# A nanobody against a ComEA family DNA-binding protein

The starting design is a nanobody of 119 residues, modelled against a ComEA family DNA-binding protein from *Corynebacterium accolens*, possibly just one domain of it.

Target: PDPALADAPTAAPAGGDKISLNSATAAELMELNGVGEVTAEAIVSFREERGGFKDVEELLEVSGIGPAKFAKLKDDVQL

Starting nanobody: QVQLQESGGGLVQAGGSLRLSCAASGISISGNYMAWYRQTPGKQRERIAIIYGLGYTNYVDSVKGRFTISRDDAKNTMYLQMNSLIPEDTAVYYCNLDVNRRGISTDFWGRGTQVTVSS

Numbering runs sequentially along each chain, not by an antibody scheme. Every structure and binding verdict here comes from computation, and none from experiment.

The nanobody sits on a mostly helical surface rich in acidic residues. Its CDR1 loop lays Tyr33 against the target's Arg50, Glu58 and Glu61. CDR2 runs along the target from Asp55 to Pro67, and the nanobody's framework Arg47 forms a salt bridge with Asp55. In CDR3, Asp98 pairs with the target's Arg50 and Lys54, while Asn100 and Gly103 hydrogen-bond to target backbone.

Each variant carries one nanobody mutation and is compared with the working design, meaning the best so far.

## Tyrosine 33 to valine

Were the nanobody to carry valine at 33, how would it fare against the working design? Likely worse, by prediction. Tyr33 rests against the target's Arg50, Glu58 and Glu61 and hydrogen-bonds to Glu58. Valine is short and has no hydroxyl, and the variant cannot be placed reliably on the target.

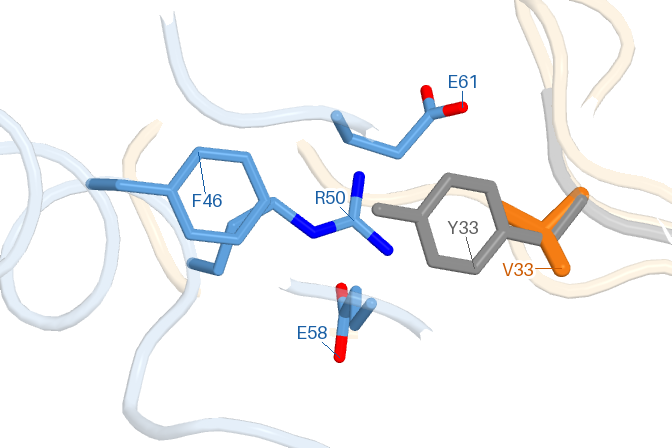
Tyrosine 33 to valine, overlaid on the earlier pose, with the old side chain gray, the new one orange and the target's Phe46, Arg50, Glu58 and Glu61 blue. The close-ups each come from a single predicted structure, whose polar contacts are dashed; the discussion ignores those that don't recur across predictions.

## Tyrosine 33 to asparagine

Does predicted binding get worse or better with asparagine here? Worse, most likely. The model finds no dependable pose. Asparagine can form hydrogen bonds, but it probably lacks the reach and broad face with which tyrosine spans three target residues.

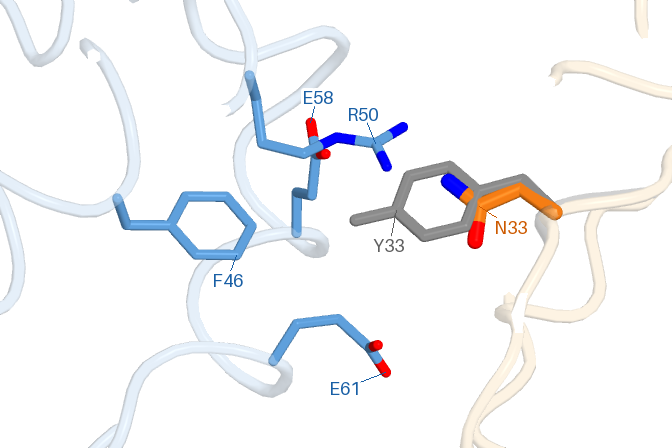
Tyrosine 33 to asparagine, overlaid on the earlier pose beside the target's Phe46, Arg50, Glu58 and Glu61.

## Tyrosine 52 to leucine

Is leucine at 52 expected to harm binding? Yes, it is likely harmful. Tyr52 in CDR2 lies against the target's Asp55, Glu57, Glu58 and Glu61, and hydrogen-bonds to Asp55. Leucine offers these acids no donor, which may be why the variant's placement becomes uncertain.

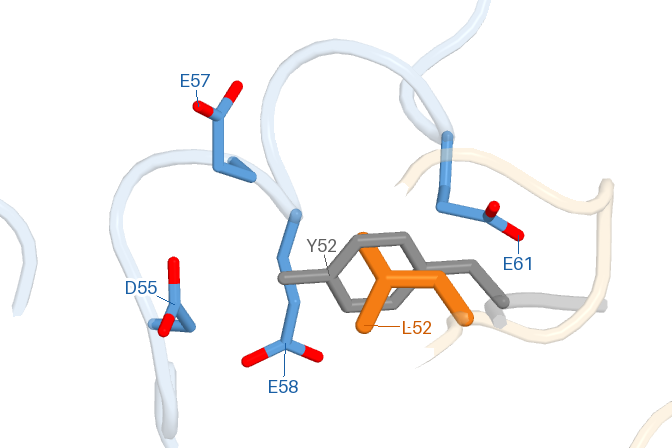
Tyrosine 52 to leucine, with the target's Asp55, Glu57, Glu58 and Glu61.

## Tyrosine 52 to valine

Does the valine 52 variant show enhanced predicted affinity? No, diminished. Again no trustworthy pose emerges. Valine is equally unable to bond with the target's Asp55 and would fill even less of the ring's space.

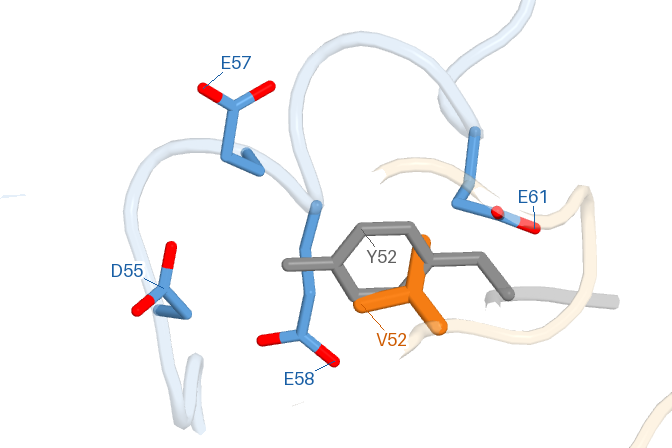
Tyrosine 52 to valine, with the target's Asp55, Glu57, Glu58 and Glu61.

## Leucine 54 to phenylalanine

How would the nanobody fare with phenylalanine at 54? It is predicted to do worse. Leu54 leans on the target's Glu61 and hydrogen-bonds to it through the backbone. That bond is possible for phenylalanine too, but the variant has no clear docking position, so the larger ring may fit poorly.

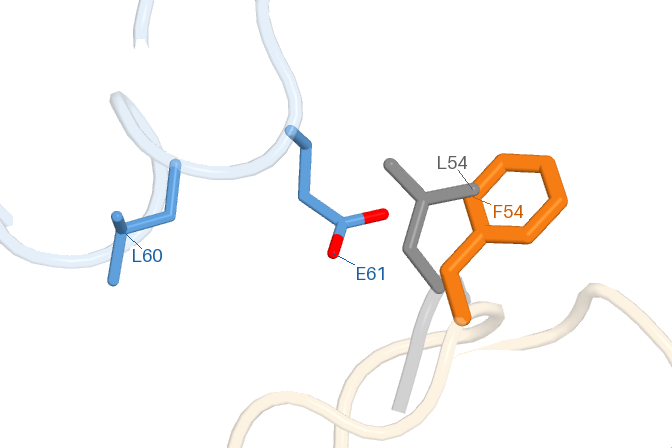
Leucine 54 to phenylalanine, overlaid on the earlier pose beside the target's Leu60 and Glu61.

## Tyrosine 33 to serine

Is binding worse or better with serine at 33? Worse, the prediction says, and the pose is unreliable. Serine keeps a hydroxyl but holds it close to the backbone, probably too far from the target's Glu58. The working design is still the starting nanobody.

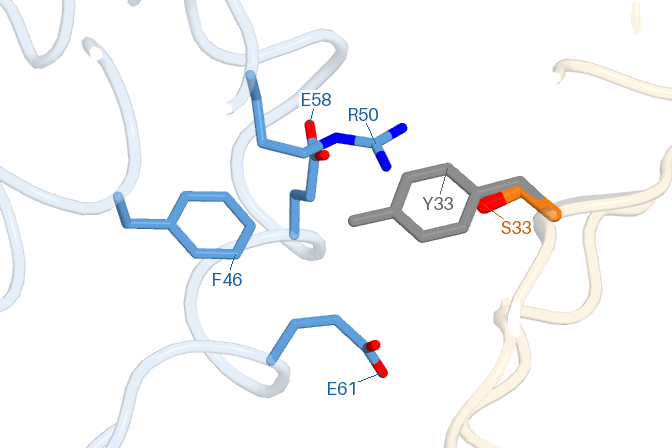
Tyrosine 33 to serine, overlaid on the earlier pose beside the target's Phe46, Arg50, Glu58 and Glu61.

## Asparagine 100 to glycine

Is glycine at 100 likely to harm binding? No, it is predicted to help. Asn100 rests on the target's Arg50 and hydrogen-bonds to its backbone, whereas glycine only grazes Glu49 and Arg50. The gains come elsewhere in CDR3: Gly103 makes a backbone hydrogen bond with the target's Glu48, and Asp107 a salt bridge with its Lys54. Glycine's small size and flexibility plausibly let the loop settle better. Gly100 joins the working design.

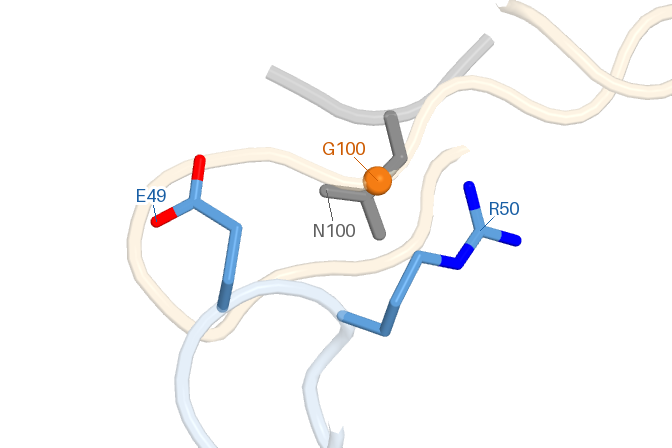
Asparagine 100 to glycine, with the target's Glu49 and Arg50.

## Arginine 101 to phenylalanine

Does phenylalanine at 101 enhance computed affinity? No, it is comparable. The nanobody's Arg101 and Arg102 both make backbone-to-backbone hydrogen bonds with the target's Glu49. The variant loses both, and phenylalanine only brushes Glu49. The contacts do not explain why this costs so little. Arg101 stays.

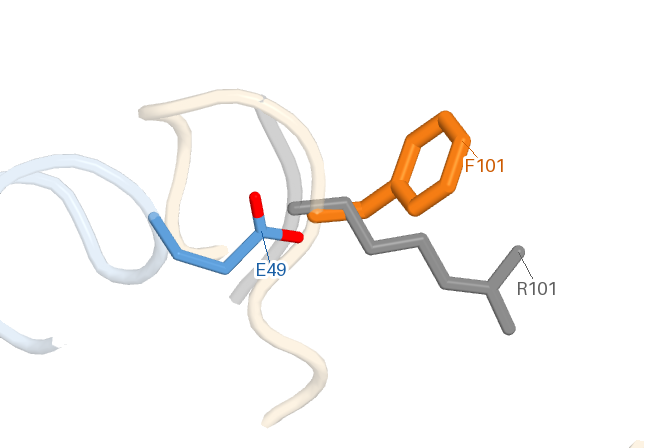
Arginine 101 to phenylalanine, with the target's Glu49.

## Isoleucine 104 to leucine

With leucine at 104, how would the nanobody compare with the working design? Likely worse, as modelled. Ile104 lightly touches the target's Glu49, Arg50 and Gly51, while leucine keeps only the Glu49 contact. The salt bridge from the nanobody's Asp107 to Lys54 also goes, suggesting that the differently branched side chain shifts CDR3.

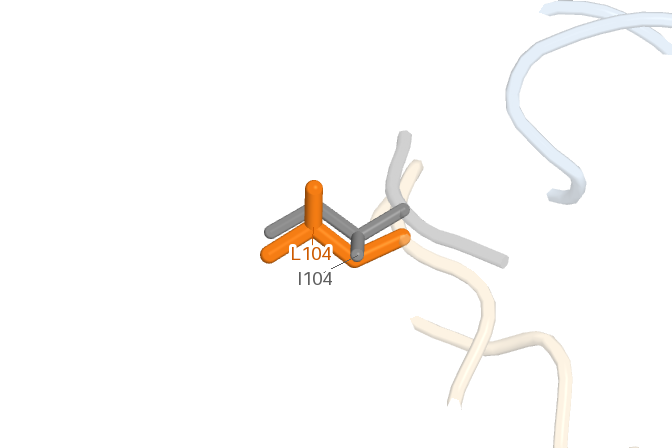
Isoleucine 104 to leucine, with no target residue near enough to draw.

## Asparagine 58 to threonine

Does binding get worse or better with threonine at 58? Better, by prediction. Asn58 in CDR2 lies against the target's Glu57 and hydrogen-bonds to it; threonine keeps the contact without the bond. The contacts do not account for the gain, though threonine generally suits beta strands and may steady this stretch. Thr58 is carried forward with Gly100.

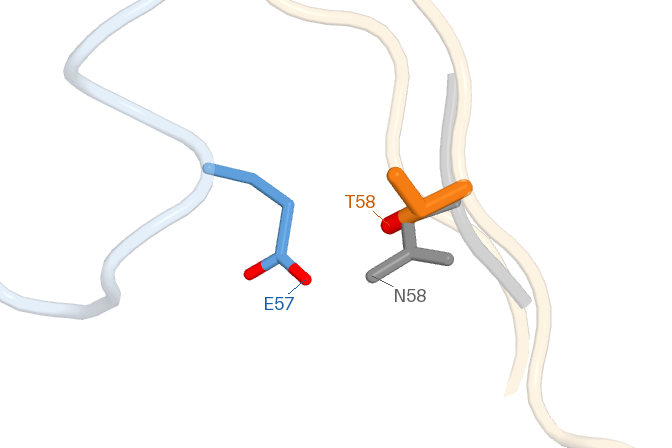
Asparagine 58 to threonine, with the target's Glu57.

## Glycine 53 to lysine

Is lysine at 53 predicted to be harmful? Yes, severely. A positive charge near the target's Glu61 looks attractive, but lysine makes only the backbone hydrogen bond that glycine already provides. Meanwhile the nanobody's Tyr33 loses its contact with Glu61, hinting that the added side chain crowds the site.

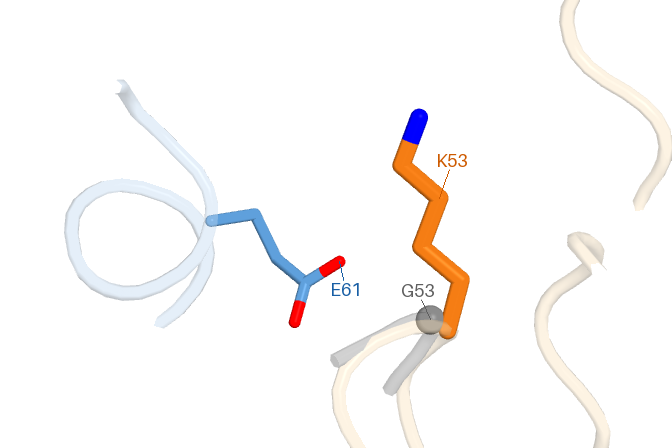
Glycine 53 to lysine, with the target's Glu61.

## Isoleucine 104 to leucine, alongside Thr58

Does leucine at 104 enhance affinity now that the working design has Thr58? No, predicted affinity is greatly diminished. As before, the light contacts with the target's Arg50 and Gly51 disappear, as does the bridge between the nanobody's Asp107 and Lys54. The same losses do not explain the steeper fall.

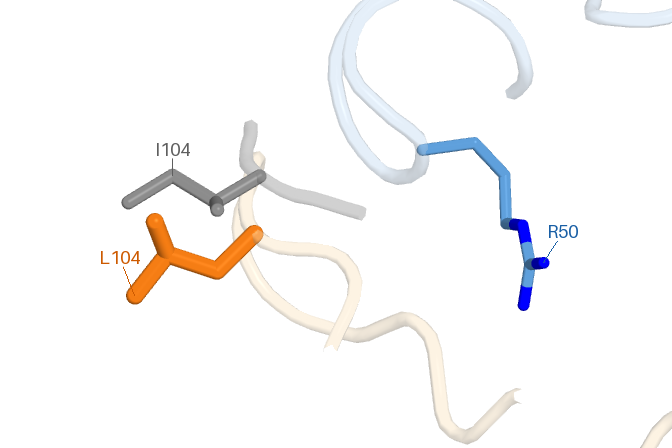
Isoleucine 104 to leucine, with the target's Arg50.

## Tyrosine 33 to tryptophan

How would a nanobody with tryptophan at 33 fare? Far worse, the model predicts, with no credible pose. Tryptophan is aromatic, but it is wider than tyrosine and positions its donor differently from the hydroxyl that can reach the target's Glu58. Since smaller residues also do worse, the site seems to need tyrosine's particular shape and chemistry.

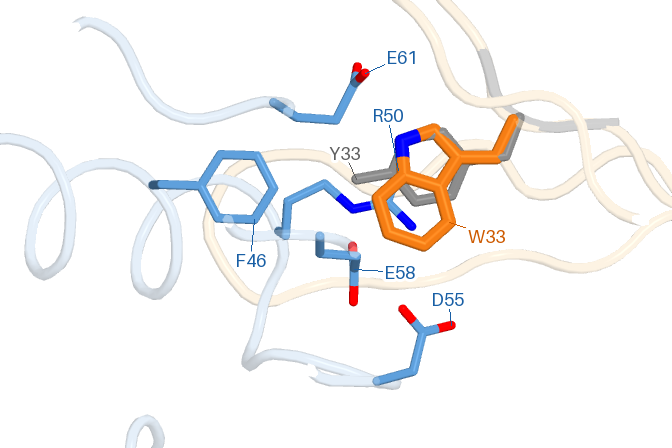
Tyrosine 33 to tryptophan, overlaid on the earlier pose beside the target's Phe46, Arg50, Asp55, Glu58 and Glu61.

## Isoleucine 104 to histidine

Is binding worse or better with histidine at 104? Better, in the model. Unlike leucine, histidine preserves isoleucine's light contacts with the target's Glu49, Arg50 and Gly51, although the nanobody's Ser105 loses a hydrogen bond to Lys54. A polar ring may suit this charged edge, but no new contact explains the gain. His104 joins Thr58 and Gly100 in the working design.

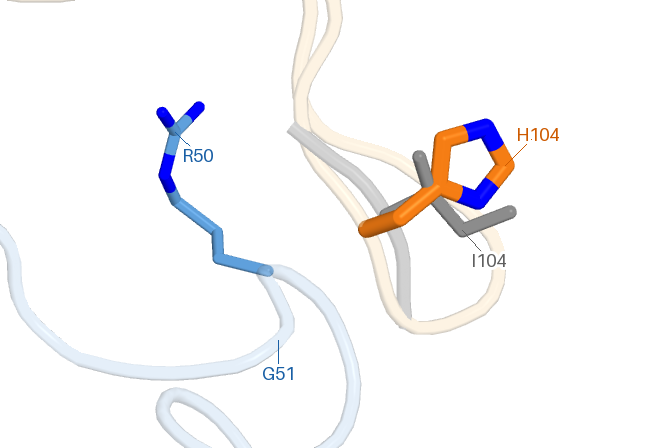
Isoleucine 104 to histidine, with the target's Arg50 and Gly51.

## Glycine 100 to aspartate

Is aspartate at 100 likely to hurt binding? Yes, the expected harm is large. Gly100 just skims the target's Glu49 and Arg50, and with aspartate the complex cannot be modelled with confidence. Like the original asparagine, aspartate may restrict the loop, and it also brings negative charge near Glu49.

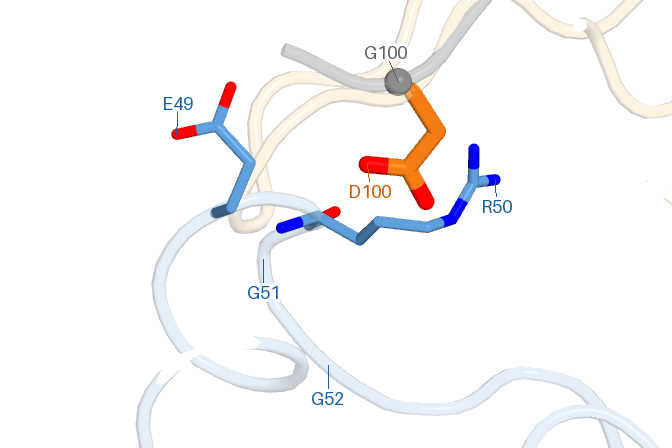
Glycine 100 to aspartate, overlaid on the earlier pose beside the target's Glu49, Arg50, Gly51 and Gly52.

## Glycine 103 to leucine

Does the leucine 103 variant show enhanced affinity? No, computed affinity drops sharply. The backbone-to-backbone hydrogen bond with the target's Glu49 survives, so the contacts give no reason. The loop may need a backbone shape that glycine adopts more easily.

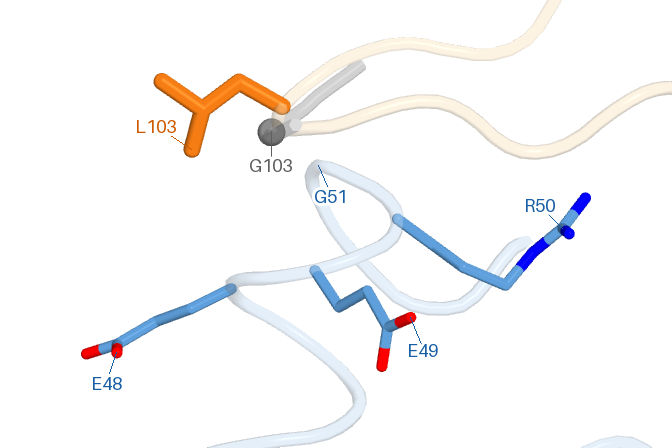
Glycine 103 to leucine, with the target's Glu48, Glu49, Arg50 and Gly51.

## Serine 105 to threonine

Were the nanobody to carry threonine at 105, how would it fare? It is predicted to be on par with the working design. Serine only brushes the target's Arg50, while threonine, with its extra methyl group, sits more fully against it. The closer contact brings no clear benefit, and Ser105 stays.

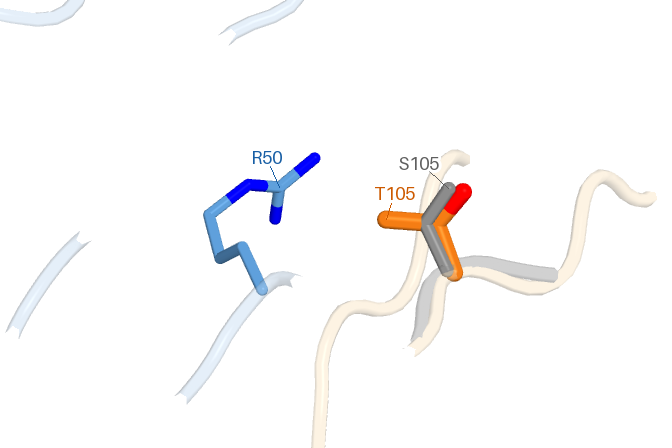
Serine 105 to threonine, with the target's Arg50.

## Tyrosine 52 to methionine

Does predicted binding get worse or better with methionine at 52? Much worse. Methionine still lies against the target's Glu57, Glu58 and Glu61 but loses both the contact and the hydrogen bond with Asp55. The nanobody's Ser105 regains its bond to Lys54, which does not make up the loss. As with leucine and valine, a nonpolar chain appears unable to replace the ring and hydroxyl.

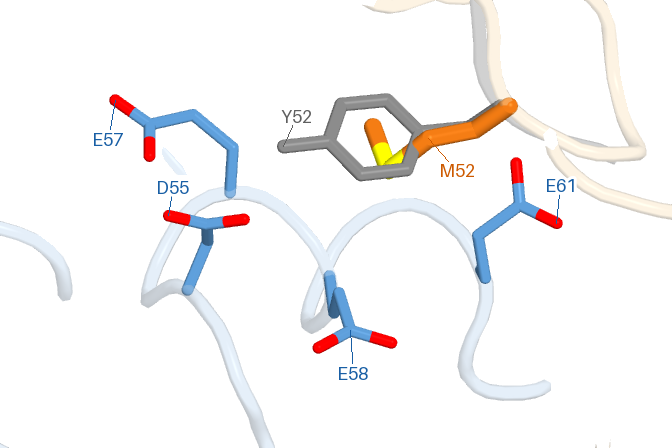
Tyrosine 52 to methionine, with the target's Asp55, Glu57, Glu58 and Glu61.

## Glycine 53 to asparagine

Is asparagine at 53 harmful to binding? Yes, strongly so by prediction. The backbone hydrogen bond to the target's Glu61 remains, and the contacts show no cause. Since both charged lysine and neutral asparagine do badly, this CDR2 position probably needs glycine's compactness or backbone freedom.

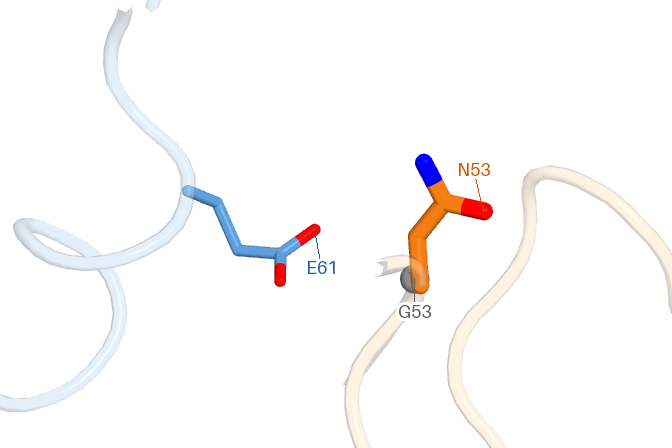
Glycine 53 to asparagine, with the target's Glu61.

## The resulting design

The best design carries asparagine 58 to threonine, asparagine 100 to glycine and isoleucine 104 to histidine. It is predicted to bind far better than the start, and its interface is modelled with confidence.

Final nanobody: QVQLQESGGGLVQAGGSLRLSCAASGISISGNYMAWYRQTPGKQRERIAIIYGLGYTTYVDSVKGRFTISRDDAKNTMYLQMNSLIPEDTAVYYCNLDVGRRGHSTDFWGRGTQVTVSS

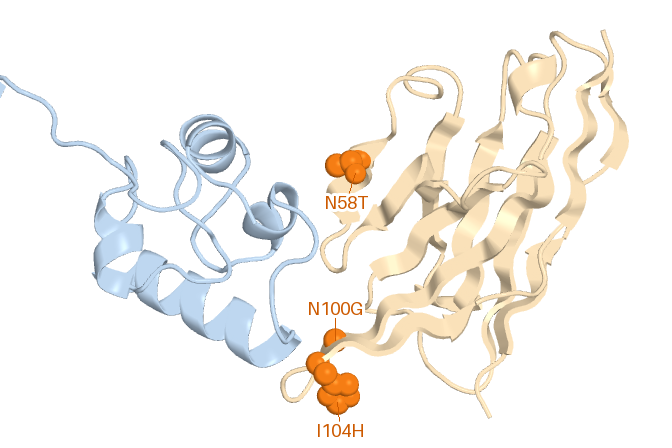
The whole final complex, with the target pale blue, the nanobody pale orange and the side chains that differ from the start as orange spheres.

## What this target wants from a binder

The predictions favor two nanobody tyrosines at the heart of the interface. In the final model, Tyr33 hydrogen-bonds to the target's Arg50 and Glu58, and Tyr52 bonds to Asp55 while lying against Glu57, Glu58 and Glu61. Each supplies a broad ring and a hydroxyl, and every replacement tried does worse.

Around them, the nanobody's Arg47 pairs with the target's Asp55, Asp98 pairs with Arg50 and Lys54, and Tyr56 rests on Leu60, though none of these three positions is varied. Backbone hydrogen bonds also matter to the modelled fit: the nanobody's Gly53 and Leu54 hold Glu61, and Arg102 and Gly103 hold Glu49.

The predictions favor glycine at nanobody positions 53, 100 and 103, threonine at 58 and histidine at 104, while 101 and 105 each tolerate the one mutation tried. They argue against phenylalanine at 54, leucine at 104, and giving any of those three glycines a side chain, even one whose charge seems to complement the target.